Engineer: Which surface of the target does this nanobody cover?

Analyst: Mainly a patch of strands and adjoining loops, where hydrophobic side chains lie near arginines. The target is annotated as antitermination protein NusB from unclassified Chloroflexota, possibly just one domain of it.

Engineer: Here is the target: MGKTLRNPGRVKFQATIIDAGSGGAYVEFPFNTEELFSTTGRVPVRVSFEGVPYRGSMVRMGSERHILIVLKEIRAKIQKTFGDEIEIVVELDEQPREIVLADDIQEELEKNAIAQAAFLKLAYSHQREYVLWIEAAKKDETRRRRIEKMITKLLNADT

And the starting nanobody: QVQLQESGGGLVQAGGSLRLSCAASGSISDDDPMGWYRQAPGKQREFVAISYQTFTGYAGSVKGRFTISRDNAKNTVYLQMNSLEPEDTAVYYCNVDIGDDRYWGQGTQVTVSA

Folding the sequences together gives this model.
């Protein structure tokens, strides 16, 4: 479980397609994401560019403002290009990314309900850190030890 | 946690080129934005370039001279820097966003002499 993002409902606005160089295009999101979504970080979104759907994230590009990428195929479908103003609808994408756990990791978490609950409450990036660290082990003994260490850390964080 | 290690910095004459590399300790996909920032002495860290899905974007001061690229199989992002100017002198940092978190490297020094 990542940060708890606020869901502001549908956010509709117009914005101009900007040339990012190297063939890329984007629009600026004109609102404060901290006020709308309770984050200054990446915002997972579903978007309509003049009725054409896009699923991705709003990300920062240098400024305090977030951007939305306008893919070439989307620009072709809506018949718009750099300098054109387009109508955009943004919604928070509440479908979380899920980590696929190897059987041994899943089994050890299932043996300890407190650790399993703590793991599920972690942000995706933190869940991924544990999994990648465990998967990097070259020997089975090291892998088992890393799983045990993860369980111990999860139990301590919950208390 | 993801560790990032920059390399490829150094001293170069104005007009020269350098290629920076940033290797991540874990798997990186196109859905994980990666980028480069830089910080000159006495200045704030500033954006240089970003790579996200098929999109690349650049700061105006480096457009046409710098190119970001990535090799997800190697968990690595690159910054090709051409036509370097003394004003490009800075510590260059790479970053990656995984989920809700942003990770930074330790930085690599680039010095461009007149």
């Amino acid at each position: 479980m990542g940060k708890t993002l606020r869901n502001p409902g549908r956010v509709k606005f117009q914005a101009t397609i900007i040339d990012a160089g190297s063939g890329g295009a984007y629009v600026e999101f004109p609102f404060n994401t901290e006020e709308l979504f309770s984050t200054t970080g990446r915002v997972p979104v579903r978007v309509s560019f003049e009725g054409v759907p896009y699923r991705g994230s709003m990300v920062r590009m240098g400024s305090e403002r977030h951007i939305l990428i306008v893919l070439k195929e989307i620009r072709a479908k809506i018949q718009k290009t750099f300098g054109d103003e387009i109508e955009i609808v943004v919604e928070l994408d509440e479908q979380p990314r899920e980590i696929v756990l190897a059987d041994d990791i899943q089994e050890e978490l299932e043996k300890n309900a407190i650790a399993q609950a703590a793991f599920l409450k972690l942000a995706y990036s933190h869940q991924r850190e544990y999994v990648l660290w465990i998967e990097a082990a070259k020997k089975d003994e090291t892998r088992r030890r890393r799983i045990e260490k993860m369980i111990t850390k999860l139990l301590n964080a919950d208390t | 946690q993801v560790q990032l290690q920059e390399s490829g910095g150094g001293l170069v004459q104005a007009g020269g080129s350098l290629r920076l590399s940033c290797a991540a300790s874990g798997s990186i996909s196109d859905d994980d934005p990666m980028g480069w920032y830089r910080q000159a002495p006495g200045k704030q860290r500033e954006f240089v370039a970003i790579s996200y899905q098929t999109f690349t974007g650049y700061a105006g001061s480096v457009k046409g001279r710098f190119t970001i690229s990535r090799d997800n199989a190697k968990n690595t992002v690159y910054l090709q820097m051409n036509s370097l100017e003394p004003e490009d002198t800075a510590v260059y940092y790479c970053n990656v966003d995984i989920g809700d978190d942003r990770y930074w490297g330790q930085g690599t020094q680039v010095t461009v002499s007149a």

Analyst: Numbering runs sequentially along each chain, not by an antibody scheme. Every structure and binding effect here is computed, not measured. Each mutant is compared with the template, the best design so far.

Engineer: What does D31->R/Y58->D do to the starting design?

Analyst: It underperforms in silico and is dropped. In CDR1, the D31 backbone hydrogen-bonds to target R42, while Y58 in CDR2 grazes target A20 and S22. The mutant has no reliable pose. Arginine may be repelled by this basic region, but either substitution could be responsible.

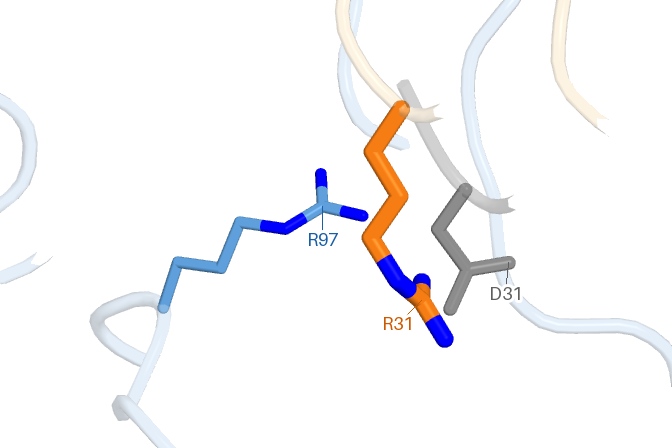
D31->R near target R97, with the old side chain gray, the new one orange and target residues blue. The close-ups each come from a single predicted structure, whose polar contacts are dashed; the text follows the consensus of the predictions, so the two can differ.

Engineer: And G57->L, in CDR2?

Analyst: It is predicted to be tolerated, without gain, so glycine stays. Glycine only brushes target A20, whereas leucine packs against A20, Y26 and M61. However, the pose shifts, costing binder F55 its contact with M61 and binder K63 its hydrogen bond to target D19. These effects may cancel.

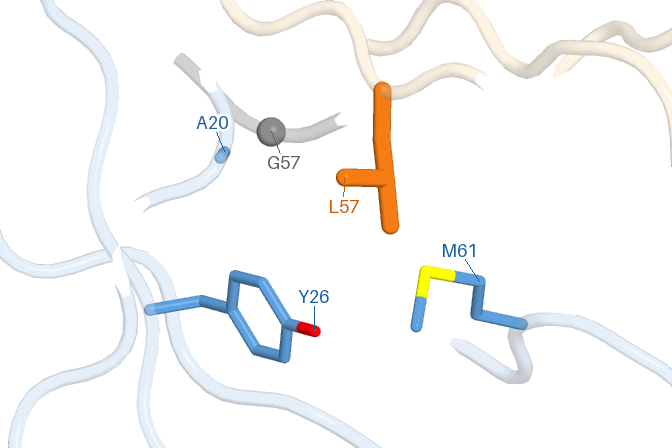
G57->L with target A20, Y26 and M61.

Engineer: What about Q53->E/G99->F?

Analyst: The calculation disfavors it, and the template stands. Q53 in CDR2 has no lasting target contact, and G99 in CDR3 just reaches target R42. No dependable pose emerges, so crowding by the new ring is only a guess.

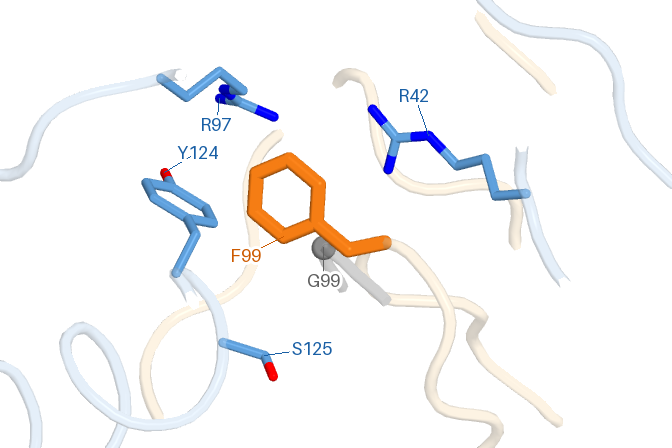
G99->F laid onto the earlier pose, with target R42, R97, Y124 and S125.

Engineer: How does I28->Q/S29->T fare in CDR1?

Analyst: It outperforms in silico and becomes the template. Neither original residue holds a target contact, and afterward only Q28 grazes target R128. In the shifted pose, binder I50 gains target V59, binder D100 leaves target K3, and binder R102 moves away from target R60. Separating those positive charges may help, though neither substitution can be credited alone.

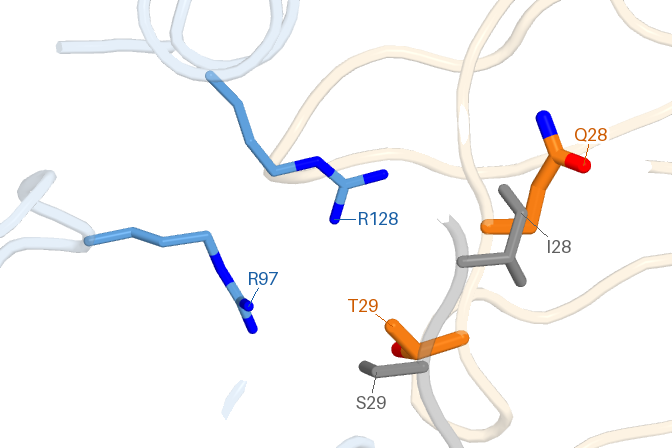
I28->Q/S29->T with target R97 and R128.

Engineer: What happens with I98->S/D101->S in CDR3?

Analyst: The prediction is essentially unchanged, so neither is kept. I98 packs against target Y124 and S125, while serine merely skims R42. Position 101 loses a faint contact with target A123. A new salt bridge between binder D32 and target R42 may compensate as the pose moves.

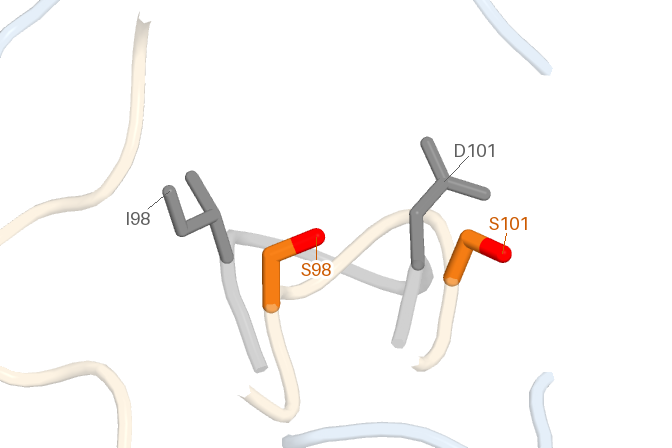
I98->S/D101->S, with the old binder laid onto the new pose.

Engineer: And F55->W/I98->Y?

Analyst: This pair is predicted to be damaging and is discarded. In CDR2, F55 nestles among target A20, G24, A25, Y26, M61, I67 and I69, and tryptophan keeps all but A25. Tyrosine at 98 trades target Y124 and S125 for R128, and binder R102 again approaches target R60. Added bulk or charge repulsion could explain the result.

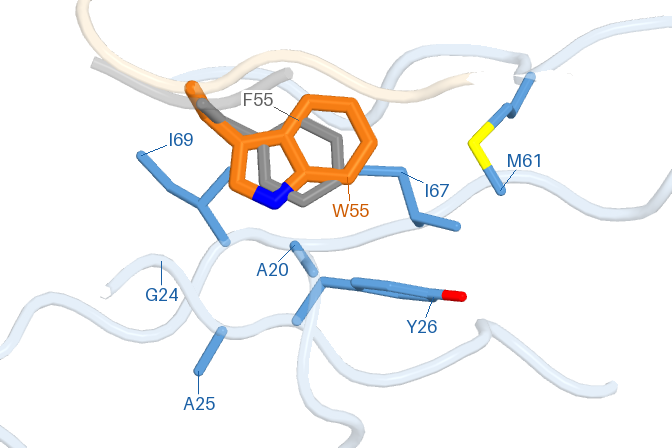
F55->W with target A20, G24, A25, Y26, M61, I67 and I69.

Engineer: How about I98->L/D101->A?

Analyst: It is neutral in silico, leaving the template in place. Leucine gives up target Y124 and S125 for a light touch on R42, and alanine loses A123. Binder D32 gains a salt bridge to target R97, while binder D31 loses its hydrogen bond to R42, apparently an even exchange.

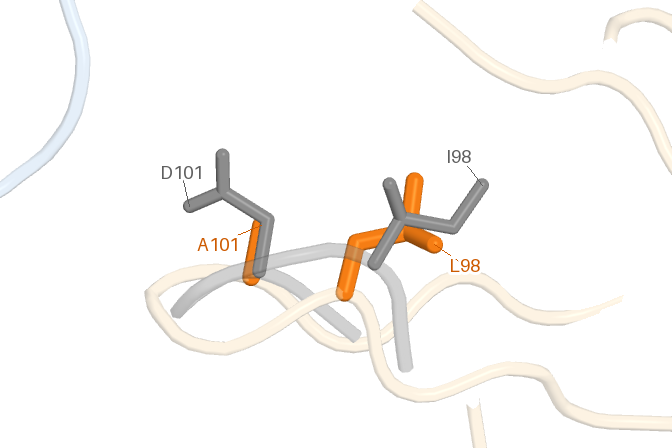
I98->L/D101->A, with the old binder laid onto the new pose.

Engineer: What comes of I50->V/Y58->W in CDR2?

Analyst: The mutant is disfavored by the calculation and set aside. Isoleucine spans target V59 and M61, but the shorter valine reaches only M61. Position 58 goes from grazing M61 to packing on target G21. The pose shifts and binder F55 loses target G24, so lost packing may outweigh the polar contacts gained elsewhere.

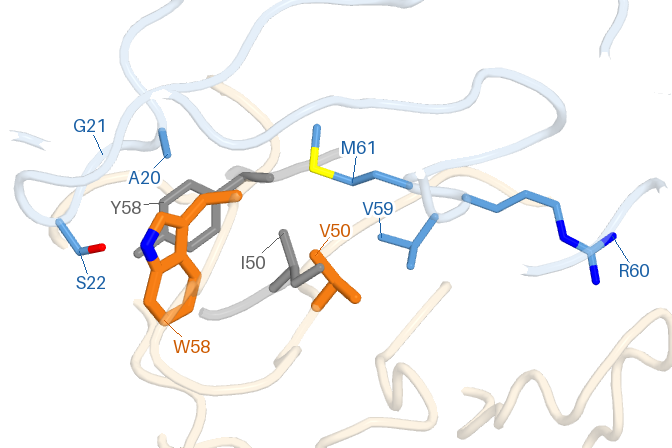
I50->V/Y58->W with target A20, G21, S22, V59, R60 and M61.

Engineer: And S27->V/I50->V?

Analyst: It is predicted to be tolerated but no better, and is not adopted. Position 27 in CDR1 loses its backbone hydrogen bond to target R128, and V50 again misses V59. A salt bridge from binder D31 to target R97 may offset this. Valine at 50 thus need not be costly, which casts suspicion on W58 in the previous mutant.

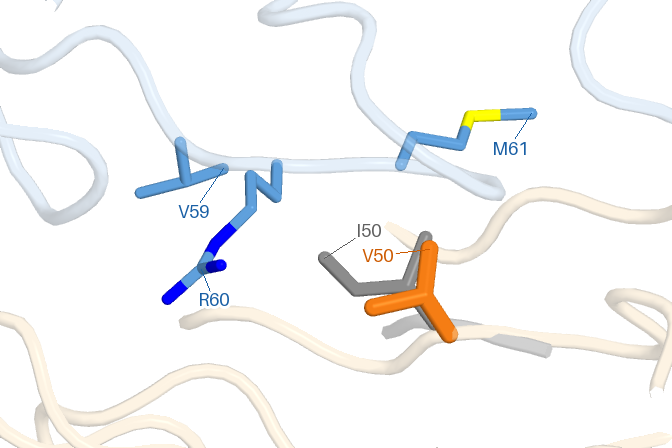
I50->V with target V59, R60 and M61.

Engineer: What does I98->S do alone?

Analyst: The calculation shows no real difference, so isoleucine remains. Serine abandons target Y124 and S125 and skims G41 and R42, while binder D32 forms a salt bridge with R42. The isoleucine's packing seems dispensable.

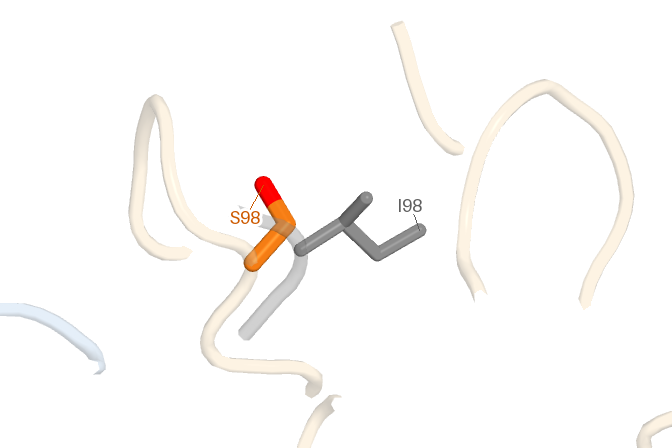
I98->S, with the old binder laid onto the new pose.

Engineer: What about D30->E/D101->N?

Analyst: The calculation favors it, making this the new template. Position 30 has no steady contact before or after, and 101 loses its brush with target A123, so the effect looks indirect. As the pose shifts, binder Y58 pairs backbones with target A20, binder Y37 meets target G62, and binder D100 hydrogen-bonds to target T39. These may outweigh lost contacts with target R42 and between binder I50 and target V59.

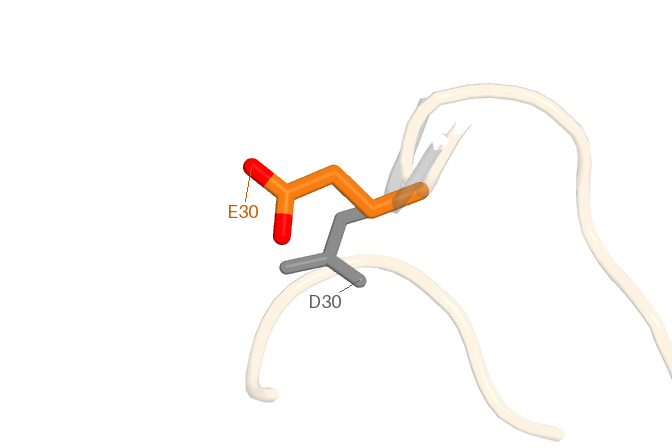
D30->E, with the old binder laid onto the new pose.

Engineer: And I50->F?

Analyst: It is predicted to be advantageous and is carried forward. Isoleucine now touches only target M61, whereas phenylalanine lies across V59, R60 and M61. Binder R102 also gains a hydrogen bond to the target G62 backbone. The broad ring probably covers this largely hydrophobic stretch more fully.

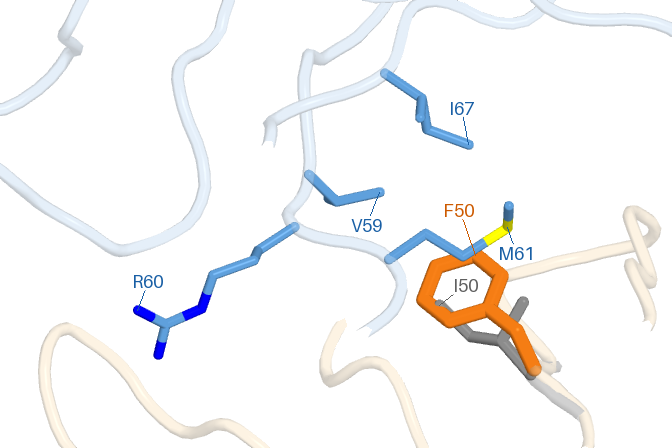
I50->F, with the old binder laid onto the new pose beside target V59, R60, M61 and I67.

Engineer: How does Y52->R fare in CDR2?

Analyst: It underperforms by a wide margin in silico, so tyrosine stays. Y52 hydrogen-bonds to target S57 and packs against V59 and I69. With arginine, no credible pose is found. A flexible, charged side chain presumably suits this hydrophobic spot poorly, especially near target R42.

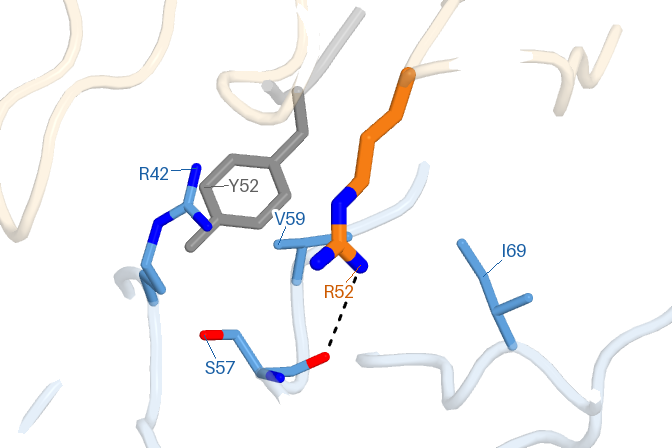
Y52->R with target R42, S57, V59 and I69.

Engineer: What about D100->G in CDR3?

Analyst: The predicted effect is negligible, and the template is retained. Aspartate forms a salt bridge with target K3 and hydrogen bonds with T39, T40 and G41. Glycine offers only backbone hydrogen bonds, to T40 and R60. Exposed polar contacts may add little because they replace bonds to water.

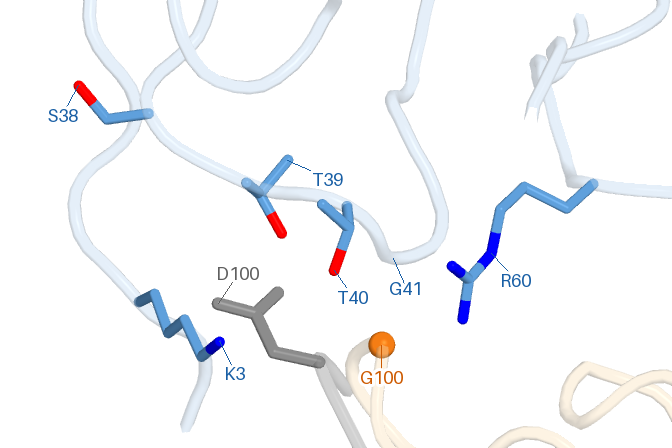
D100->G with target K3, S38, T39, T40, G41 and R60.

Engineer: And F55->Y?

Analyst: It is predicted to be severely damaging and is rejected. Tyrosine keeps target G24, A25 and I69 and reaches L71, but loses A20, Y26 and I67. Binder Y58 also loses its backbone bond with A20. The hydroxyl probably cannot fit the hydrophobic pocket and displaces the ring.

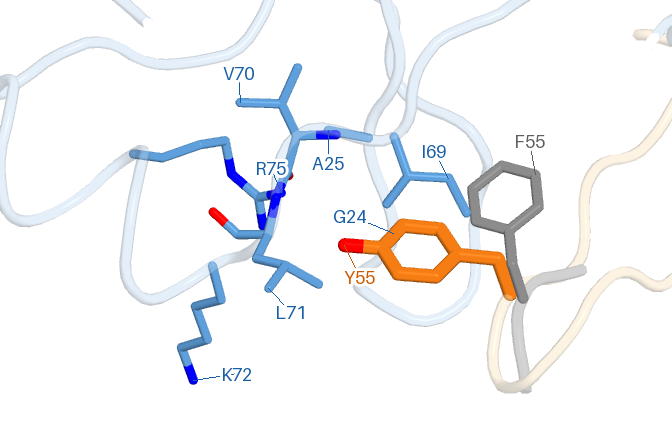
F55->Y with target G24, A25, I69, V70, L71, K72 and R75.

Engineer: Which design comes out best overall?

Analyst: The one carrying I28->Q/S29->T/D30->E/I50->F/D101->N. It far outperforms the start in silico, with a confidently modelled interface: QVQLQESGGGLVQAGGSLRLSCAASGSQTEDDPMGWYRQAPGKQREFVAFSYQTFTGYAGSVKGRFTISRDNAKNTVYLQMNSLEPEDTAVYYCNVDIGDNRYWGQGTQVTVSA

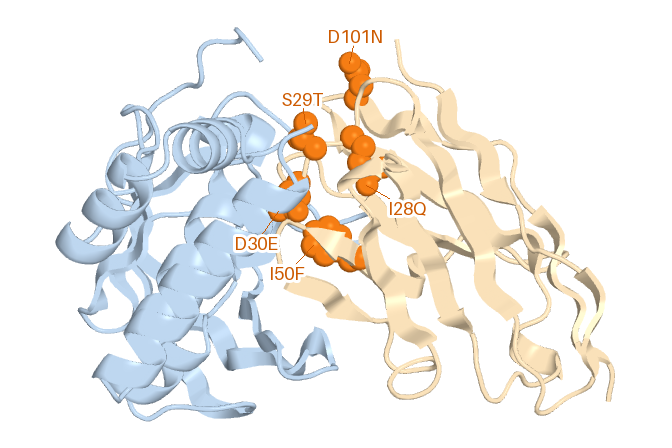
The final complex, with the target pale blue, the binder pale orange and changed side chains as orange spheres.

Engineer: So what does this target want from a binder?

Analyst: The predictions favor an aromatic CDR2: phenylalanine at 50 over target V59, R60 and M61, tyrosine at 52 against S57, V59 and I69, and phenylalanine at 55 among A20, Y26, I67 and I69. Binder Y58 adds a backbone bond to A20, and framework Y37 and F47 cover the target's G62 loop.

Around that core, binder D31 and D97 pair with target R97 and R60, and binder E30 hydrogen-bonds to target S125, though none is tested alone. Binder positions 57, 98 and 100 appear more forgiving. Above all, the predictions argue against arginine at 52 and tyrosine at 55. Tryptophan at 55 and replacements for Y58 also look risky, but that evidence comes only from paired substitutions.